# Designing a nanobody against a KOW domain protein

The target is a KOW domain-containing protein from Chitinophagaceae, possibly one domain of a longer chain. The binding site lies mostly on its strands, with contributions from loops and a helix.

Target sequence: MKYEIGDKIIVLHSKEEGRVIDIINDQMVMIEVRGVRFPAYMDQIDFPYFTMFSQAPKPVPKKVIYR

Starting binder, a 126-residue nanobody: QVQLQESGGGLVQAGGSLTLSCAVSGLTFSTYDMGWFRQAPGKEREFVAAIFSVGDYPYYTDSVKGRFTISRDNAKNTVFLQMNSLKPEDTAVYYCAASRTRDLLRFLRGRGVDYWGQGTQVTVSS

Structure prediction before any mutation:
Amino acid sequence: MKYEIGDKIIVLHSKEEGRVIDIINDQMVMIEVRGVRFPAYMDQIDFPYFTMFSQAPKPVPKKVIYR
Amino acid sequence: QVQLQESGGGLVQAGGSLTLSCAVSGLTFSTYDMGWFRQAPGKEREFVAAIFSVGDYPYYTDSVKGRFTISRDNAKNTVFLQMNSLKPEDTAVYYCAASRTRDLLRFLRGRGVDYWGQGTQVTVSS
Repeated sequence: MKYEIGDKIIVLHSKEEGRVIDIINDQMVMIEVRGVRFPAYMDQIDFPYFTMFSQAPKPVPKKVIYR
Repeated sequence: QVQLQESGGGLVQAGGSLTLSCAVSGLTFSTYDMGWFRQAPGKEREFVAAIFSVGDYPYYTDSVKGRFTISRDNAKNTVFLQMNSLKPEDTAVYYCAASRTRDLLRFLRGRGVDYWGQGTQVTVSS
């Protein structure tokens, strides 16, 4: 299962950011974008990349993460 | 050569029930997301219900949840809308829609629809 409830996502067609609200089935999730909830196919969304001039997301260092 | 033919509309008293059908030909039905939209006089066409090709997952606008049930029969190339507990505000022309774009946000907004039916009138009297 690629996505989990709470995951941040981007809608590929519109580039709008949202998050996963629920898992519908093997190919679909319920997402929320700007307060609107609707189903989406998993192949039409992706994880957002946080970039400033094409910088890859930084890994989270284990030594600095506390519970 | 693609045809979407709605049927089952008519006049019914409030609280009554109707079943709409949409017979589809000229396409590979099982790969299409199917939906129902409606347009009341003087209003814009609005989404009612969809049934997606993956898992036959149904999705409804809030005003019809619990009263309407969408289903599909891929062997008969037909989508159905069972309408129960009908209200005068359900009065509209109901349109069948088919899309294979997989852009569900656009589809639910009545955009990215590949094929529309001609519509069937549903009139709910009080």

The target's strands present hydrophobic and aromatic side chains at Ile24, Met28, Met30, Phe38, Pro39 and Tyr41. Its polar groups include His13 and Gln27 in loops and Asp43 and Gln44 in a helix.

Numbering runs sequentially along each chain, without an antibody scheme. Below, residues belong to the binder unless marked as the target's, and the parent sequence is the best design so far. All structures and binding changes are computed, with none measured in the lab.

## Round 1

Q: What is the net effect of R102S on binding?

A: A predicted net loss. Arg102 in CDR3 forms a salt bridge with target Asp43 and rests against target Tyr41 and Gln44. Serine has neither the charge nor the reach, a likely explanation, although the variant cannot be placed reliably.

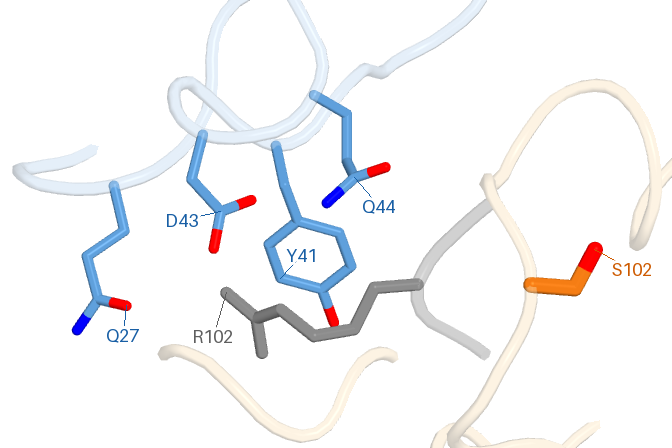
R102S overlaid on the parent pose near target Tyr41, Asp43 and Gln44, with the old side chain gray, the new one orange and target residues blue. Here and below, any dashes link polar atoms that lie close in one sampled model; only those that persist from model to model count as bonds in the text.

## Round 2

Q: True or false: S53L+R102M+L105K binds less tightly than the parent sequence.

A: True, it is predicted to bind less tightly. Ser53 in CDR2 only grazes target Tyr41, but Met102 gives up the salt bridge, and Lys105 puts a charge where leucine meets target Phe38. No dependable pose emerges, and the swaps cannot be judged separately.

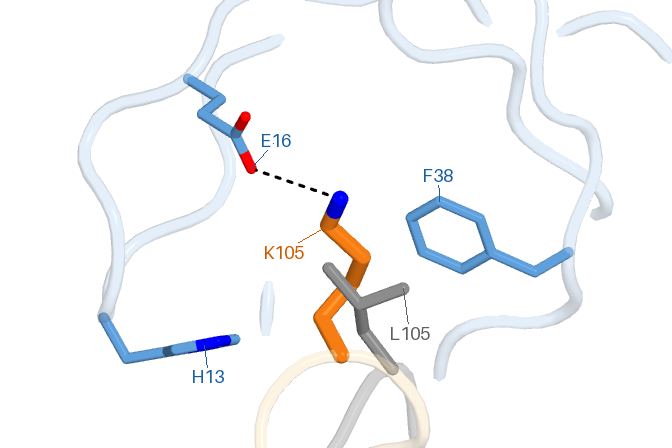
L105K beside target His13, Glu16 and Phe38.

## Round 3

Q: Does F52R hurt or help binding?

A: It hurts predicted binding badly. Phe52 in CDR2 lies against target Met28 and Pro39. Arginine's placement is uncertain, but its charge probably suits this nonpolar patch poorly.

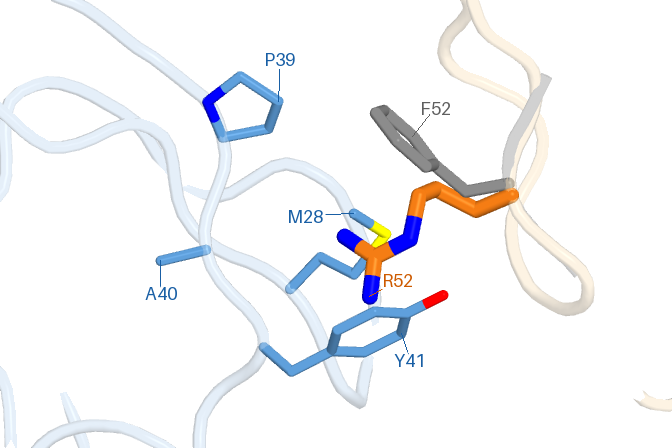
F52R overlaid on the parent pose near target Met28, Pro39 and Tyr41.

## Round 4

Q: Is the D33W variant a stronger or weaker binder than the parent sequence?

A: Much weaker, by prediction. Asp33 in CDR1 touches target Tyr41 and hydrogen-bonds to it. Tryptophan removes the carboxylate and may crowd the tyrosine, though no trustworthy structure confirms this.

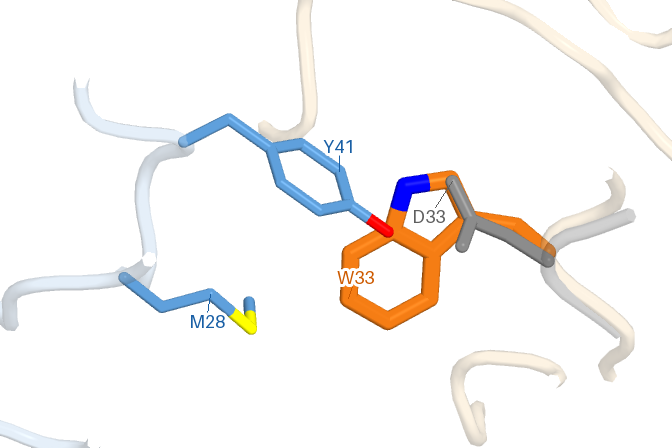
D33W overlaid on the parent pose near target Met28 and Tyr41.

## Round 5

Q: What is the call on F52W: keep, cut or indifferent?

A: Cut; predicted binding worsens, though less than with arginine. The variant's pose is unresolved, but aromatic character alone seems insufficient: the larger ring may fit target Met28 and Pro39 less neatly than phenylalanine does.

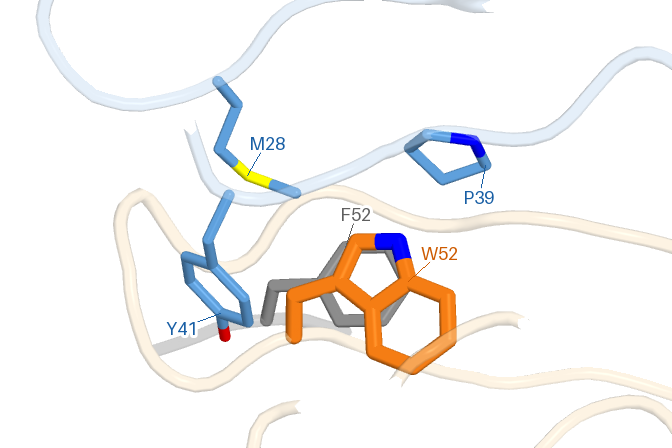
F52W beside target Met28, Pro39 and Tyr41.

## Round 6

Q: What net effect does F52T+Y57F+R102P have?

A: A large predicted loss, with no reliable pose. Thr52 removes the ring from target Met28 and Pro39, and Pro102 cannot pair with target Asp43. Tyr57, a CDR2 residue against target Ile24, loses only its hydroxyl. Each swap's share is unknown.

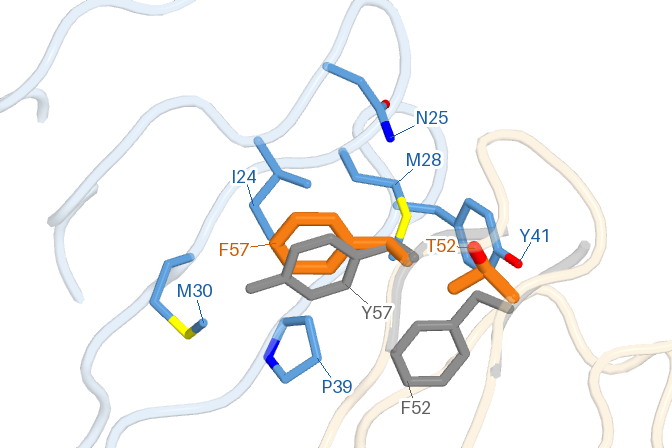
Y57F and F52T overlaid on the parent pose near target Ile24, Met28 and Pro39.

## Round 7

Q: True or false: F52V+V54G+R102P loosens binding.

A: True, and the computed drop is large. Val54 in CDR2 contacts target Gln27, Met28 and Tyr41. Shrinking both it and Phe52 probably strips away packing, while proline again removes the salt bridge. The new contacts cannot be established.

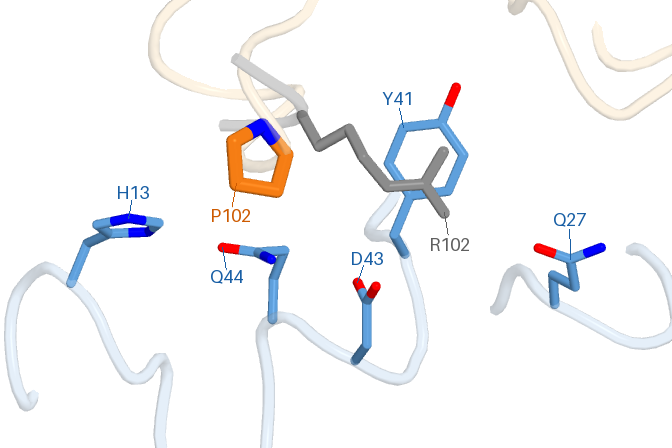
R102P overlaid on the parent pose near target Tyr41, Asp43 and Gln44.

## Round 8

Q: Does Y57D hurt or help?

A: It hurts greatly in the prediction. Tyrosine leans on target Ile24, and a short, charged aspartate is plausibly a poor partner for that hydrocarbon side chain. The variant finds no convincing pose.

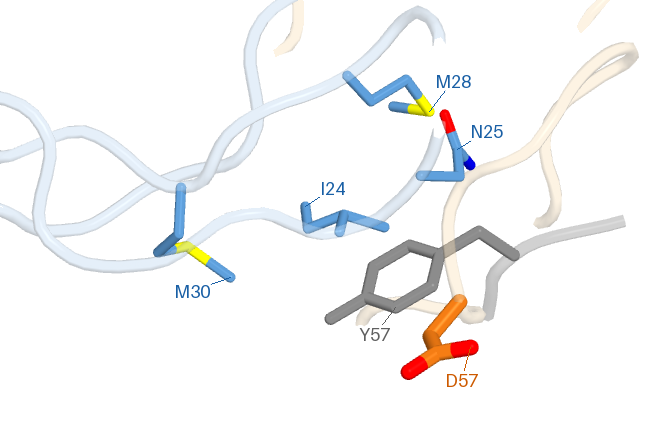
Y57D overlaid on the parent pose near target Ile24, Met28 and Met30.

## Round 9

Q: Does G55D make a stronger or weaker binder?

A: A far weaker one, as modelled. Gly55 in CDR2 has no steady contact with the target and the variant cannot be placed, so contacts do not explain this. The loop may need glycine's small size or backbone freedom.

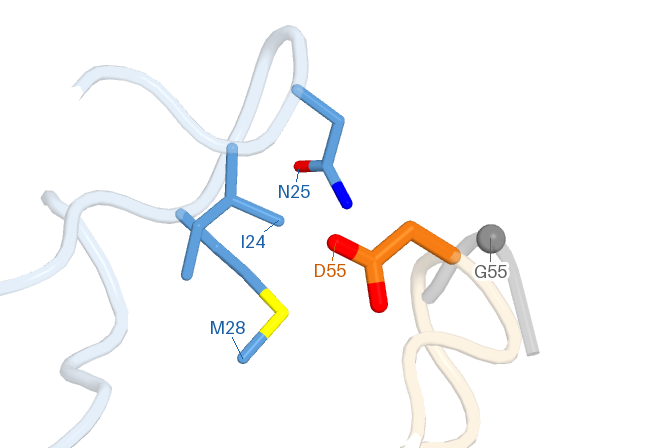
G55D overlaid on the parent pose near target Ile24, Asn25 and Met28.

## Round 10

Q: Keep, cut or indifferent on D33Y+V54T+G55T?

A: Cut; predicted binding falls sharply and the pose is uncertain. The swaps replace the aspartate bonded to target Tyr41, add polarity beside target Met28 and put a branched residue in place of glycine. Any could contribute.

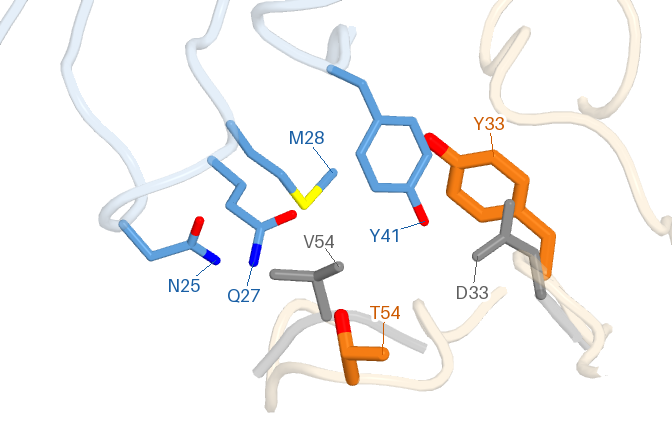
V54T and D33Y overlaid on the parent pose near target Gln27, Met28 and Tyr41.

## Round 11

Q: What is the net effect of F52M+D103S+L105F?

A: A net loss in computed binding. Met52 stays nonpolar but lacks a ring, Ser103 shortens the CDR3 side chain touching target His13, and Phe105 adds bulk where leucine meets target Phe38. Without a firm pose, the cause stays open.

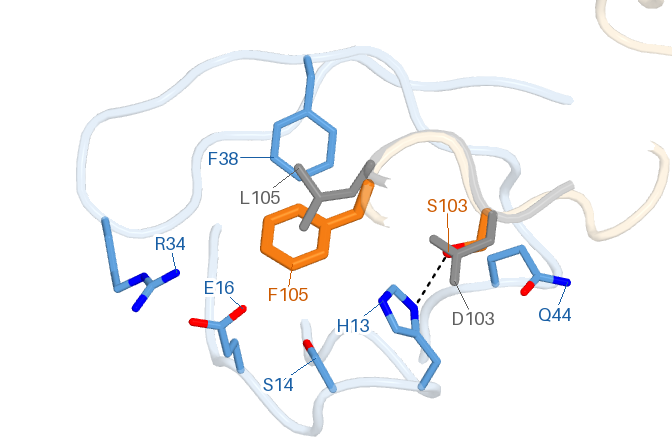
L105F and D103S beside target His13 and Phe38.

## Round 12

Q: True or false: D33Y+L104V+L105W binds less tightly than the parent sequence.

A: True, far less tightly by prediction. Leu104 in CDR3 spans target Pro39, Ala40 and Tyr41. It shrinks here, while large rings replace the partners of target Tyr41 and Phe38 at positions 33 and 105. Crowding is possible, but there is no secure pose and no swap is isolated.

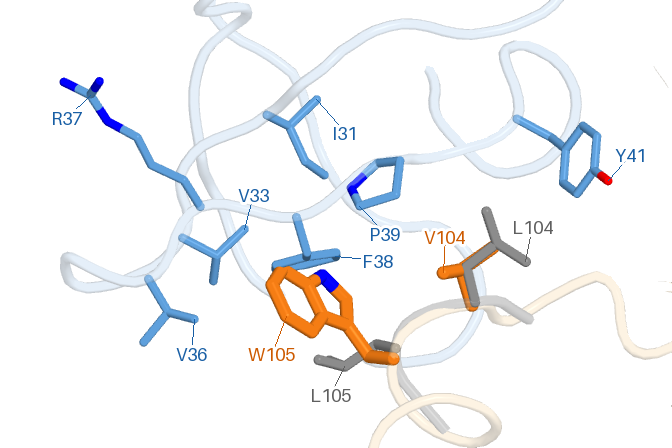
L105W and L104V overlaid on the parent pose near target Phe38, Pro39 and Tyr41.

## Round 13

Q: Does Y57Q hurt or help?

A: Neither; predicted binding is about level, and the parent sequence stays. The pose shifts, yet glutamine contacts target Ile24 as tyrosine does. Set beside Y57D, this suggests that reach and neutrality matter more here than a ring.

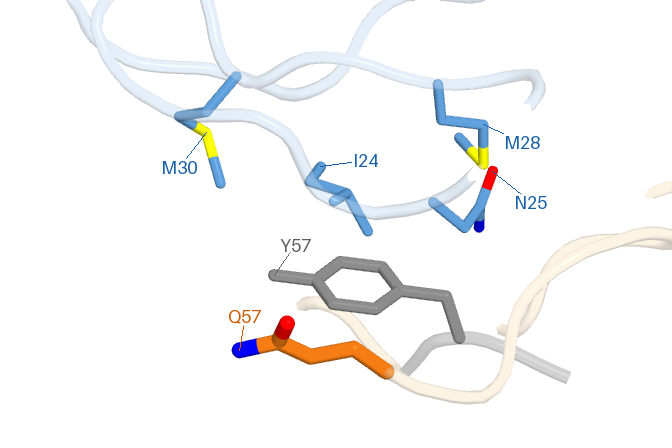
Y57Q beside target Ile24, Met28 and Met30.

## Round 14

Q: Is the S53R variant stronger or weaker than the parent sequence?

A: Much stronger, by prediction, and it becomes the parent sequence. Like serine, Arg53 only brushes target Tyr41, so its own contacts do not explain the gain. Elsewhere, Asp103 gains a hydrogen bond to target His13, while Asp33 loses its packing against target Tyr41. The effect may be indirect, through how the loops sit.

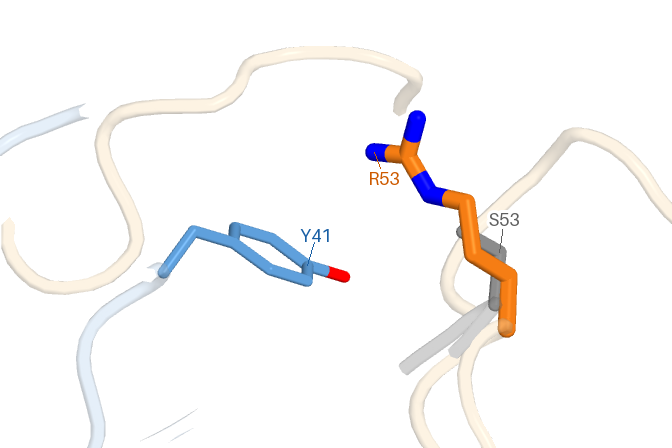
S53R beside target Tyr41.

## Round 15

Q: What is the call on S99T+T101S+L104V: keep, cut or indifferent?

A: Keep; predicted binding improves, and all three CDR3 swaps join Arg53 in the parent sequence. Position 99 has no steady target contact before or after, and Ser101 loses threonine's faint touch on target Tyr41. Val104 retains target Pro39 and Tyr41 but releases target Ala40.

Meanwhile, Tyr57 extends its contacts to target Met30 and Pro39, Asp33 settles against target Tyr41 again, and Leu108 leaves target Pro39. The interface may seat better overall, but no single swap earns the credit.

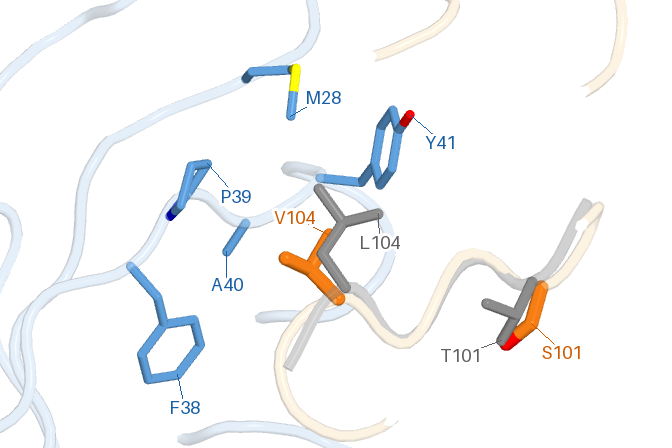
L104V and T101S beside target Pro39, Ala40 and Tyr41.

## Round 16

Q: What net effect does V54H+Y57F+R102G have?

A: A large predicted loss. Phe57 preserves tyrosine's contacts. His54 gains a hydrogen bond to target Gln27 but loses target Met28. Gly102 forfeits the salt bridge to target Asp43, a hydrogen bond to target Gln27 and most packing against target Tyr41 and Gln44, while Arg106 newly touches target His13. Round 1 makes losing Arg102 a likely contributor, though it is not isolated here.

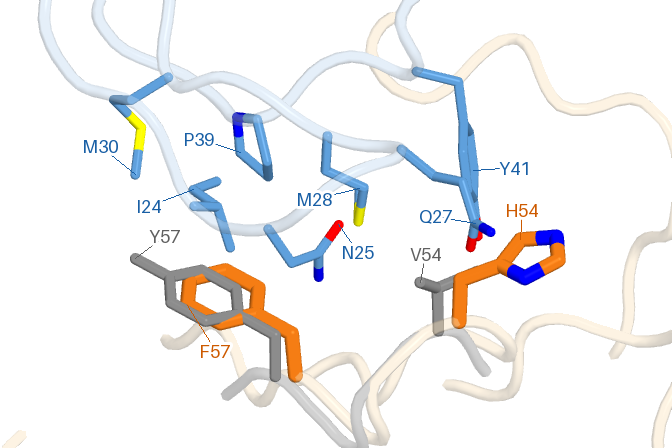
V54H and Y57F beside target Ile24, Gln27, Met28 and Pro39.

## Round 17

Q: True or false: V54T binds less tightly than the parent sequence.

A: False; modelled binding is roughly equal, and the swap is not carried forward. Threonine keeps the backbone hydrogen bond to target Asn25 and contact with target Gln27 and Tyr41, but loses target Met28. Tyr59 also parts from target Phe38. Threonine's valine-like shape may explain the tolerance.

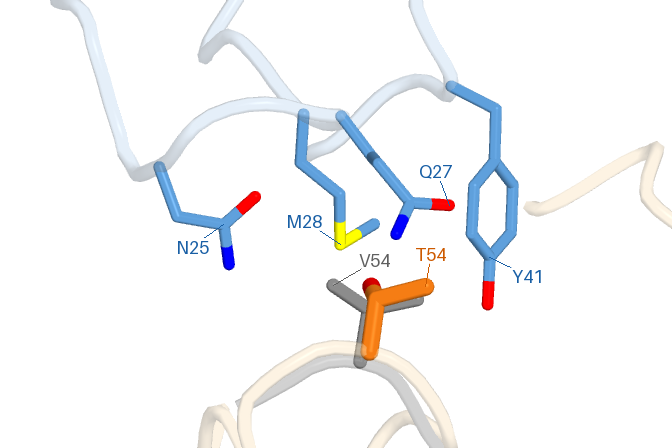
V54T beside target Asn25, Gln27, Met28 and Tyr41.

## What the target wants

The best design is the round 15 variant, S53R+S99T+T101S+L104V. It is predicted to bind far better than the start, with moderate confidence in its interface.

Final sequence: QVQLQESGGGLVQAGGSLTLSCAVSGLTFSTYDMGWFRQAPGKEREFVAAIFRVGDYPYYTDSVKGRFTISRDNAKNTVFLQMNSLKPEDTAVYYCAATRSRDVLRFLRGRGVDYWGQGTQVTVSS

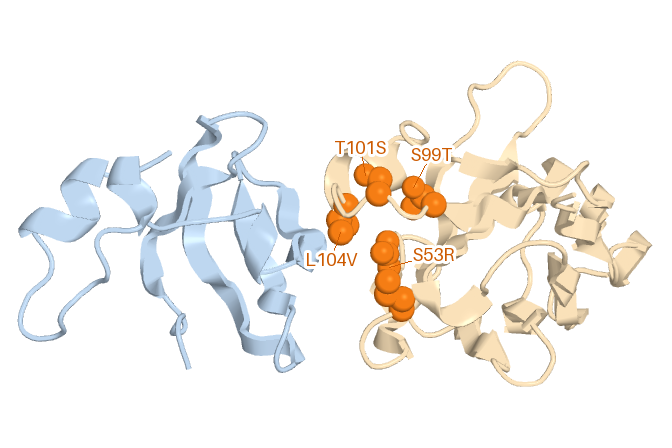
The final complex, with the target pale blue, the binder pale orange and side chains changed from the start as orange spheres.

The predictions favor nonpolar cover for the target's strands: Phe52 on target Met28 and Pro39, Tyr57 on target Ile24 and Met30, Val104 on target Pro39 and Tyr41, and Leu105 on target Phe38. Tyr59, never varied, adds packing and a hydrogen bond to the backbone of target Arg37. Position 54 accepts valine or threonine, and position 57 tolerates glutamine in the starting design.

Around that patch, they favor matched polar partners: Arg102 for target Asp43 and Gln27, Asp33 for target Tyr41, and Asp103 for target His13. They also strongly favor Arg53, despite its scant direct contact.

They disfavor arginine or tryptophan at 52, bulky rings at 33, aspartate at 57, and replacing Gly55 or Arg102.